Student: The target is a thiol-disulfide isomerase from Cyanophyceae: MKENSIENSTEVFEKVLLEKKEVHYTLRLYIAGTGLQSIVALKNLQKICDEYLPGKHELEVIDIYEQPERLQTENIVAIPTLLKVFPKPYQRIIGNFSDKQKVLTALGLI

The starting binder is a nanobody: EVQLVESGGGLVQPGGSLRLSCAASGFTFAFYNVIGWVRRAPGKGEELVARITLFSGSTSYADSVKGRFTISADISKNTAYLQMNSLRVEDTAVYYCARGWTWSPNSPSAFAYWGQGTLVTVSS

The predicted pose of the binder on its target:
């Protein structure tokens, strides 16, 4: 067994582990204004991100009253809607995210 | 018209303090906004010195100002602040207030709206 073969296998394994740890989620949350439903949705989402994705996510919040054109760009048909843009697969979750298990499943965290 | 209006800049001696303010004009800060202070020193690009996520109050700072500068916000007054203590000559710059909605990146590119800037000069 050549030392290079053993070292390459170890390096590939370590690289895969590092890539998994370095995967950052790209998330977009569509809300309508600053009312209670928007606050509840963001509060529930923030708890999940802090617990399961600490330092491993980017969250963009789109208020459709501020950026109405974004609805058509991403075919948003209900509010609030969370999009998991990255990593694959693309997912969308409608509601206020009070069902933690449903959100975790859709995000691929369970 | 929607504007971010900075104030509080000026001339100060090394070791001194200044408090910068950033007021929203023509709109109100939303709970999902991120507010930052970005500075541009002569001859160099932009440096994000501090930011605050309004929803959580979470803050972050550039290493160059950590321990000396404090960002804060008062949503009821529609204003964000940068308290600058123990100022040094290298803190001389135009300071810009910026607003965005992205919570994680520590980069000037996370901001969509910018104020006009306020000059801070630290000199004997």
């Amino acid at each position: 067994m050549k030392e290079n073969s053993i070292e390459n296998s170890t390096e590939v394994f370590e690289k895969v582990l590092l890539e998994k740890k370095e995967v950052h989620y790209t998330l977009r949350l569509y809300i309508a204004g600053t009312g209670l439903q928007s606050i509840v949705a963001l509060k529930n989402l923030q708890k999940i991100c802090d617990e399961y994705l600490p330092g491993k996510h980017e969250l963009e919040v789109i208020d459709i009253y501020e950026q109405p054109e974004r609805l058509q760009t991403e075919n948003i048909v209900a509010i609030p809607t969370l999009l998991k843009v990255f990593p694959k697969p693309y997912q969308r979750i409608i509601g206020n995210f009070s069902d933690k298990q449903k959100v975790l499943t859709a995000l691929g965290l369970i | 018209e929607v504007q971010l209006v900075e104030s509080g800049g000026g001339l100060v001696q090394p070791g001194g303090s200044l408090r910068l303010s950033c007021a929203a004009s023509g709109f109100t800060f939303a709970f999902y906004n991120v507010i930052g202070w970005v500075r541009r020193a002569p001859g160099k690009g932009e440096e994000l010195v501090a930011r605050i996520t309004l929803f959580s109050g979470s803050t972050s700072y550039a290493d160059s100002v950590k321990g000396r500068f404090t960002i804060s916000a008062d949503i009821s007054k529609n204003t964000a602040y940068l308290q600058m203590n123990s100022l040094r000559v290298e803190d001389t710059a135009v300071y810009y207030c910026a607003r965005g909605w992205t919570w994680s990146p520590n980069s000037p590119s996370a901001f969509a709206y910018w104020g006009q800037g306020t000059l801070v000069t630290v000199s004997s």

How does it sit?

Tutor: Every structure and outcome here is a computed prediction, with no binding measurements behind it. The nanobody's Phe31 in CDR1 and Phe55 in CDR2 lie against the target helix carrying Leu42, while its Tyr32 and Arg99 reach an acidic patch formed by target Asp63 and Glu66. CDR3 runs along a target strand, with its Trp103 touching both strand and helix.

Student: Binder Phe31 rests on target Thr34, Ser38, Ile39 and Leu42. Does swapping Phe31 to Leu leave less predicted affinity than the start, our reference?

Tutor: Yes, it is predicted to retain less. No reliable binding arrangement emerges, so contacts cannot explain the loss.

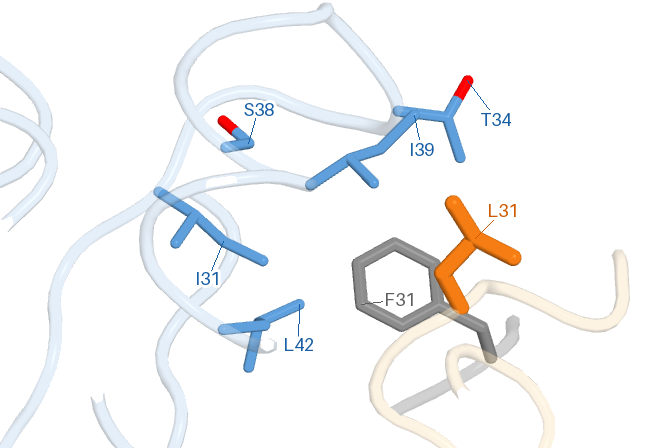
Phe31 to Leu, with the old side chain gray, the new one orange, and target residues, including Thr34, Ile39 and Leu42, blue. These views use one predicted model apiece and draw its polar contacts as dashes; the discussion ignores those that don't recur across predictions.

Student: Take Phe31 to Ile with Trp103 to Ala. The tryptophan touches target Leu42, Gln46 and Leu59, and its backbone hydrogen-bonds to Leu59's. Would predicted binding be weaker or stronger?

Tutor: Much weaker, most likely, and the placement is uncertain. Removing the large ring between helix and strand is a plausible cause, though either swap could contribute.

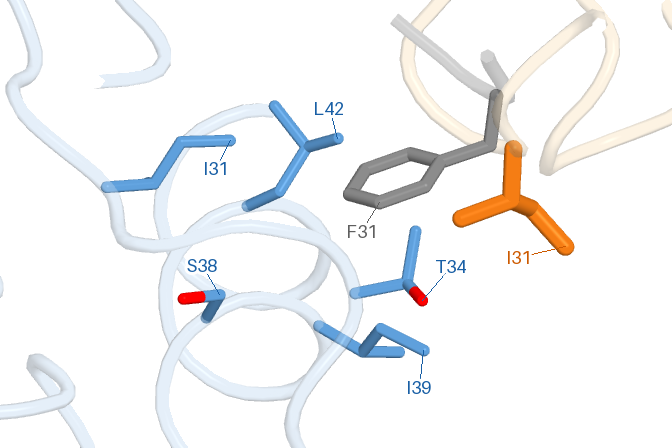
Phe31 to Ile beside target Thr34, Ser38, Ile39 and Leu42.

Student: In CDR3, Pro105 only grazes target Glu58. How does Pro105 to Ser rank against the reference?

Tutor: The variant is predicted to bind far more strongly and becomes the reference. Serine also just grazes Glu58, but binder Trp101 gains contact with target Val61, while binder Ser104 leaves Glu58. Releasing proline's backbone constraint may let the loop settle better along the strand.

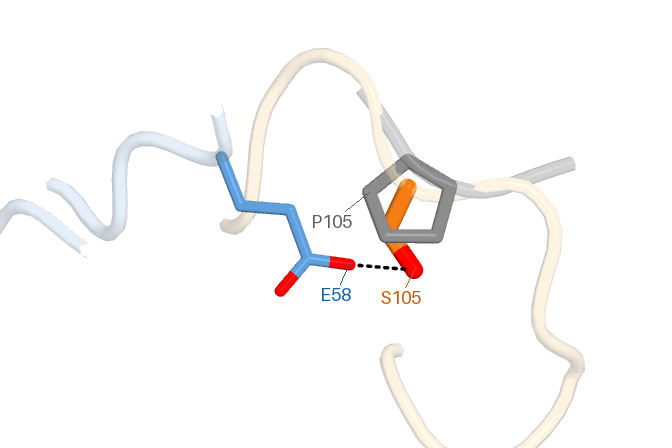
Pro105 to Ser beside target Glu58.

Student: CDR3's Trp101 now touches target Glu60, Val61 and Gln67, hydrogen-bonding to Glu60 and, backbone to backbone, to Val61. Where does Trp101 to Ser stand?

Tutor: About level in predicted binding, so the reference stays. Serine keeps the Val61 contact and backbone bond but loses the others. Binder Ser104 gains contact with target His57, and binder Tyr32 loses its bond to target Glu66. The backbone seems to matter more than the ring at 101.

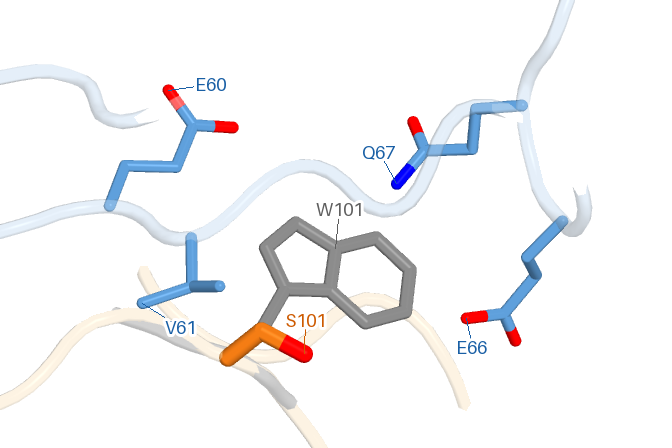
Trp101 to Ser beside target Glu60, Val61, Glu66 and Gln67.

Student: CDR1's Asn33 has no consistent target contact, and binder Ser105 skims target Glu58. Does Asn33 to Asp with Ser105 to Gly retain less predicted affinity?

Tutor: Yes, far less is expected, and the variant cannot be placed with confidence. Glycine may loosen the loop too much, or the added negative charge may suit this acidic surface poorly. The effects cannot be separated.

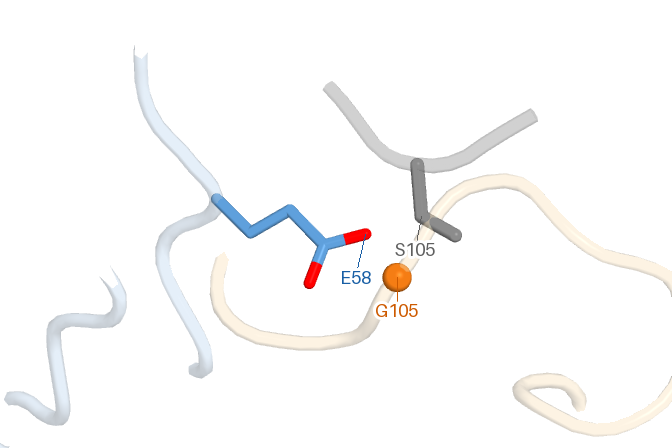
Ser105 to Gly near target Glu58, with the variant laid onto the earlier design's pose.

Student: CDR2's Ile52 makes no lasting target contact, and CDR3's Thr102 brushes target Leu59 and Glu60. Would Ile52 to Leu with Thr102 to Gly weaken or strengthen modelled binding?

Tutor: It is predicted to weaken it greatly. Leu52 still has no steady partner, and Gly102 only brushes target Leu59 and Val61. Binder Trp101 loses its hold on target Glu60 and its backbone bond to Val61. A flexible glycine could unsettle the strand pairing, although the leucine may share the blame.

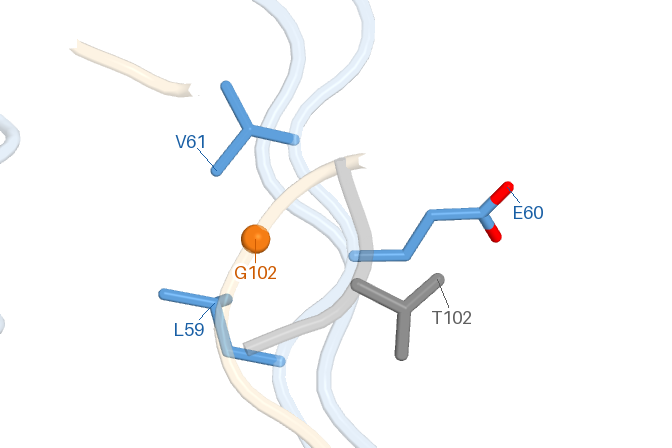
Thr102 to Gly beside target Leu59, Glu60 and Val61.

Student: Binder Tyr32 lies against target Ile31, Val61 and Asp63, and hydrogen-bonds to Asp63 and Glu66. Rank Tyr32 to Glu against the reference.

Tutor: The reference is predicted to bind far more strongly. The variant has no dependable placement, but glutamate would remove the ring and bring negative charge toward two acidic residues, which probably repel it.

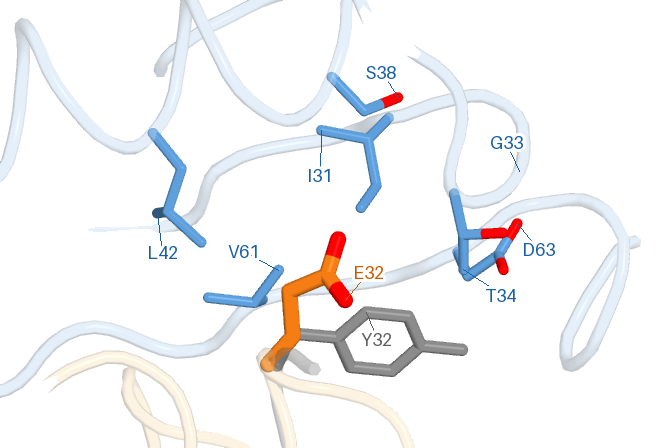
Tyr32 to Glu near target Ile31, Val61 and Asp63, with the variant laid onto the earlier design's pose.

Student: Back at binder Trp101, against target Glu60, Val61 and Gln67, where does Trp101 to Tyr stand?

Tutor: Roughly level in computed binding, and it is not carried forward. Tyrosine touches and hydrogen-bonds to target Glu66 instead, while keeping the backbone bond to Val61. That shared bond may explain why such different side chains are tolerated.

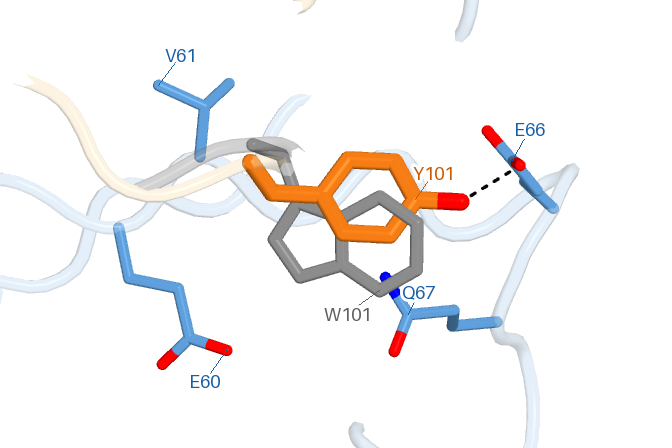
Trp101 to Tyr beside target Glu60, Val61, Glu66 and Gln67.

Student: Consider Phe31 to Gln with Trp101 to Asn, replacing one ring by the target's Ile39 and Leu42 and another by its Glu60 and Val61. Does this variant retain less predicted affinity?

Tutor: No, it is predicted to hold more, and both swaps join Ser105 in the reference. Gln31 only skims target Thr34 and Ile39, and Asn101 keeps the backbone bond to Val61. Binder Tyr32 gains contact with target Thr34, while binder Ser56 and Ser104 gain hydrogen bonds to target Gln46 and His57, respectively. Less bulk may let the loops seat better, but neither swap can be credited alone.

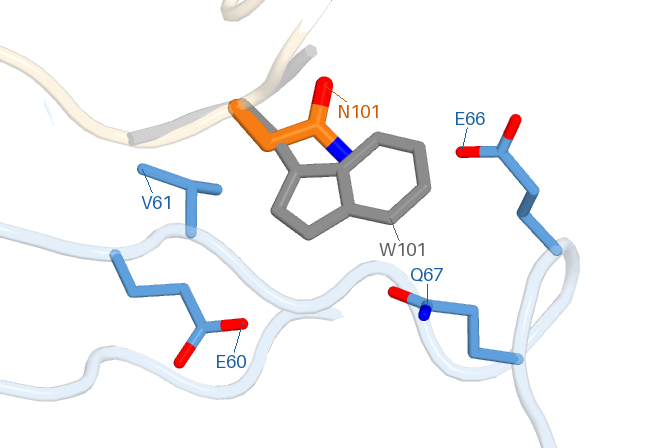
Trp101 to Asn beside target Glu60, Val61, Glu66 and Gln67.

Student: Binder Trp103 now nestles against target Leu42, Gln46, Leu59 and Val61. Would Trp103 to Phe make predicted binding weaker or stronger?

Tutor: Far weaker, by the prediction. Phenylalanine keeps the backbone bond to Leu59 but no longer reaches Val61. Binder Phe55 loses target Ile39 and Gln46, and binder Ser56 loses its hydrogen bond, although binder Gln31 and Asn101 gain contacts. The larger ring probably fills this space in a way that also seats CDR2.

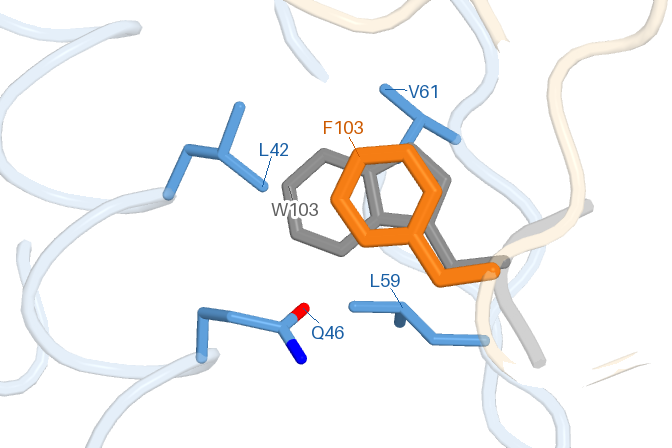
Trp103 to Phe among target Leu42, Gln46, Leu59 and Val61.

Student: Binder Phe55 covers Ile39, Leu42, Lys43 and Gln46 on the target helix. Which ranks higher, Phe55 to Asp or the reference?

Tutor: The reference, with far stronger computed binding. The variant finds no convincing position. Despite nearby Lys43, a small charged group is probably a poor cover for this largely nonpolar patch.

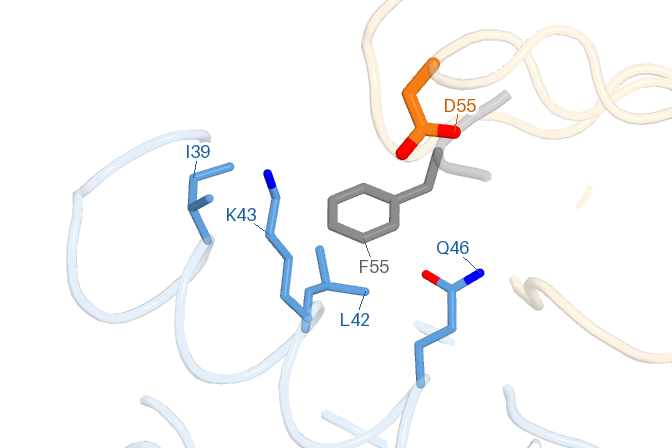
Phe55 to Asp beside target Ile39, Leu42, Lys43 and Gln46.

Student: In CDR3, Arg99 forms a salt bridge with target Glu66, and Ser104 touches and hydrogen-bonds to target His57. Where does Arg99 to Tyr with Ser104 to Arg stand?

Tutor: Far behind the reference in predicted binding. Tyr99 has no stable target contact. Arg104 touches His57 without the hydrogen bond and forms a salt bridge with target Asp50, while binder Ser105 bonds to target Glu58. The new links apparently cannot replace the old, though neither swap is isolated.

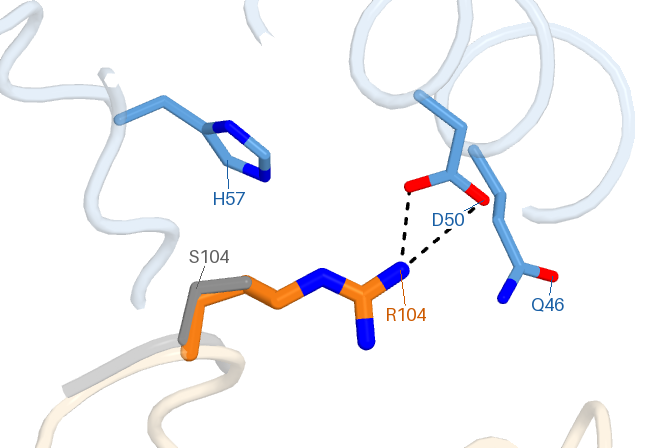
Ser104 to Arg near target Gln46, Asp50 and His57.

Student: At that same contact with target His57, does Ser104 to Asn alone retain less predicted affinity?

Tutor: No, it is expected to hold more, and becomes the reference. Asparagine touches and hydrogen-bonds to His57 as serine does. Its amide may offer better geometry, but the contacts do not explain the gain.

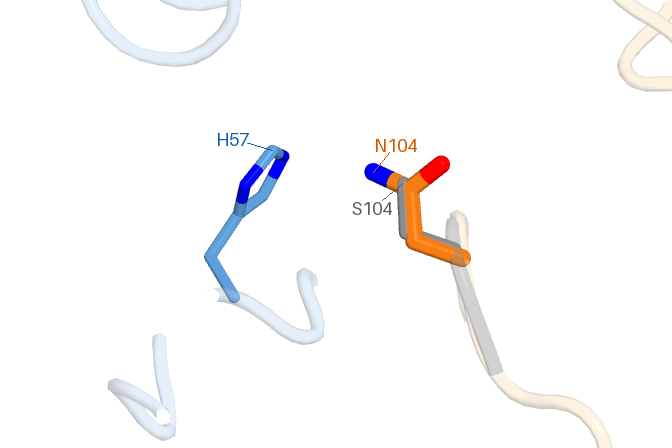
Ser104 to Asn beside target His57.

Student: CDR1's Ala30 grazes target Thr34, and binder Phe55 spans target Ile39, Leu42, Lys43 and Gln46. Would Ala30 to Tyr with Phe55 to Tyr give weaker or stronger modelled binding?

Tutor: Much weaker binding is expected. Tyr30 reaches target Glu66, and binder Asn101 adds a bond to target Val61's backbone, but Tyr55 keeps only Lys43 and Gln46. Its hydroxyl may draw the ring off the hydrophobic residues, or the bulk at 30 may shift the binder.

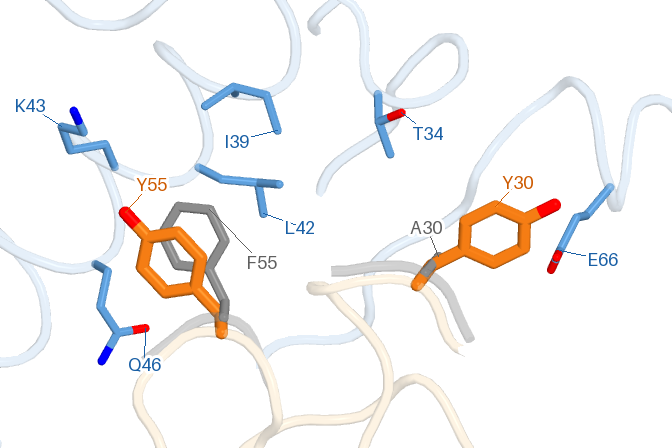
Phe55 to Tyr and Ala30 to Tyr, with target Thr34, Ile39, Leu42, Lys43, Gln46 and Glu66.

Student: Binder Tyr32 now touches target Ile31, Thr34, Val61 and Asp63, hydrogen-bonding to Asp63. Rank Tyr32 to Leu against the reference.

Tutor: The reference is predicted to bind much more strongly. Leucine touches the same residues but loses that bond. Binder Arg99 loses its salt bridge and binder Trp103 leaves target Gln46, though binder Asn101 adds a bond to target Val61. Tyrosine's hydroxyl may help organize the contacts around the acidic patch.

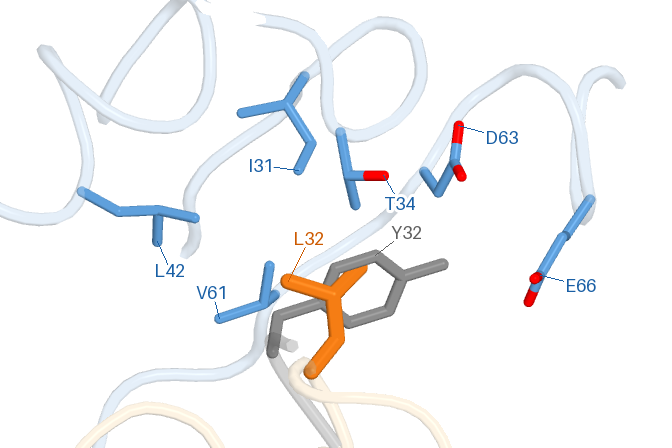
Tyr32 to Leu near target Ile31, Thr34, Val61, Asp63 and Glu66.

Student: With binder Tyr32 bonded to target Asp63, and binder Trp103 between target Leu42 and Leu59, where does Tyr32 to Arg with Trp103 to Tyr stand?

Tutor: Far behind the reference in modelled binding. Arg32 forms salt bridges with target Asp63 and Glu66 but gives up Ile31 and Thr34. Tyr103 keeps tryptophan's partners, while binder Phe55 loses target Ile39. Charge pairing may not replace the ring's fit at 32, or the smaller ring at 103 may fill its space poorly.

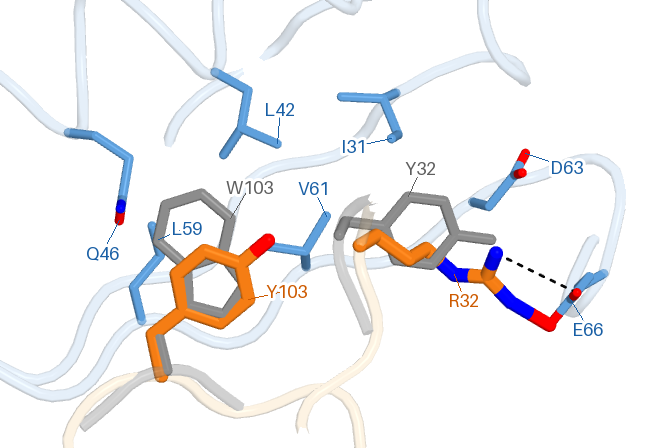
Trp103 to Tyr and Tyr32 to Arg, with target Leu42, Leu59, Val61, Asp63 and Glu66.

Student: Which design ranks best overall?

Tutor: The one combining Phe31 to Gln, Trp101 to Asn, Ser104 to Asn and Pro105 to Ser. Its interface is confidently modelled, and it is predicted to bind far better than the start: EVQLVESGGGLVQPGGSLRLSCAASGFTFAQYNVIGWVRRAPGKGEELVARITLFSGSTSYADSVKGRFTISADISKNTAYLQMNSLRVEDTAVYYCARGNTWNSNSPSAFAYWGQGTLVTVSS

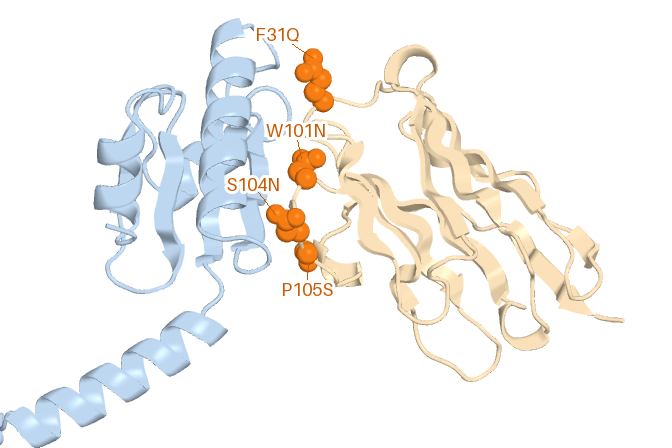
The final complex, with the target pale blue, the binder pale orange and side chains that differ from the start as orange spheres.

Student: What does this target want from a binder?

Tutor: The predictions favor three aromatic anchors: Phe55 on the target helix, Trp103 between helix and strand, and Tyr32 combining nonpolar contact with a hydrogen bond to target Asp63. They also favor keeping binder Arg99 opposite target Glu66, and pairing the CDR3 backbone with target Leu59 and Val61. In that loop, 101 tolerates varied side chains, while asparagine at 104 and serine at 105 do best. Position 31 can do without its ring, at least as glutamine alongside Asn101.

They disfavor proline at 105, acidic residues at 32 or 55, and smaller side chains at 103. Glycine at 102 or 105 is suspect too, though it appears only in paired swaps. New salt bridges do not rescue variants that disturb the established contacts.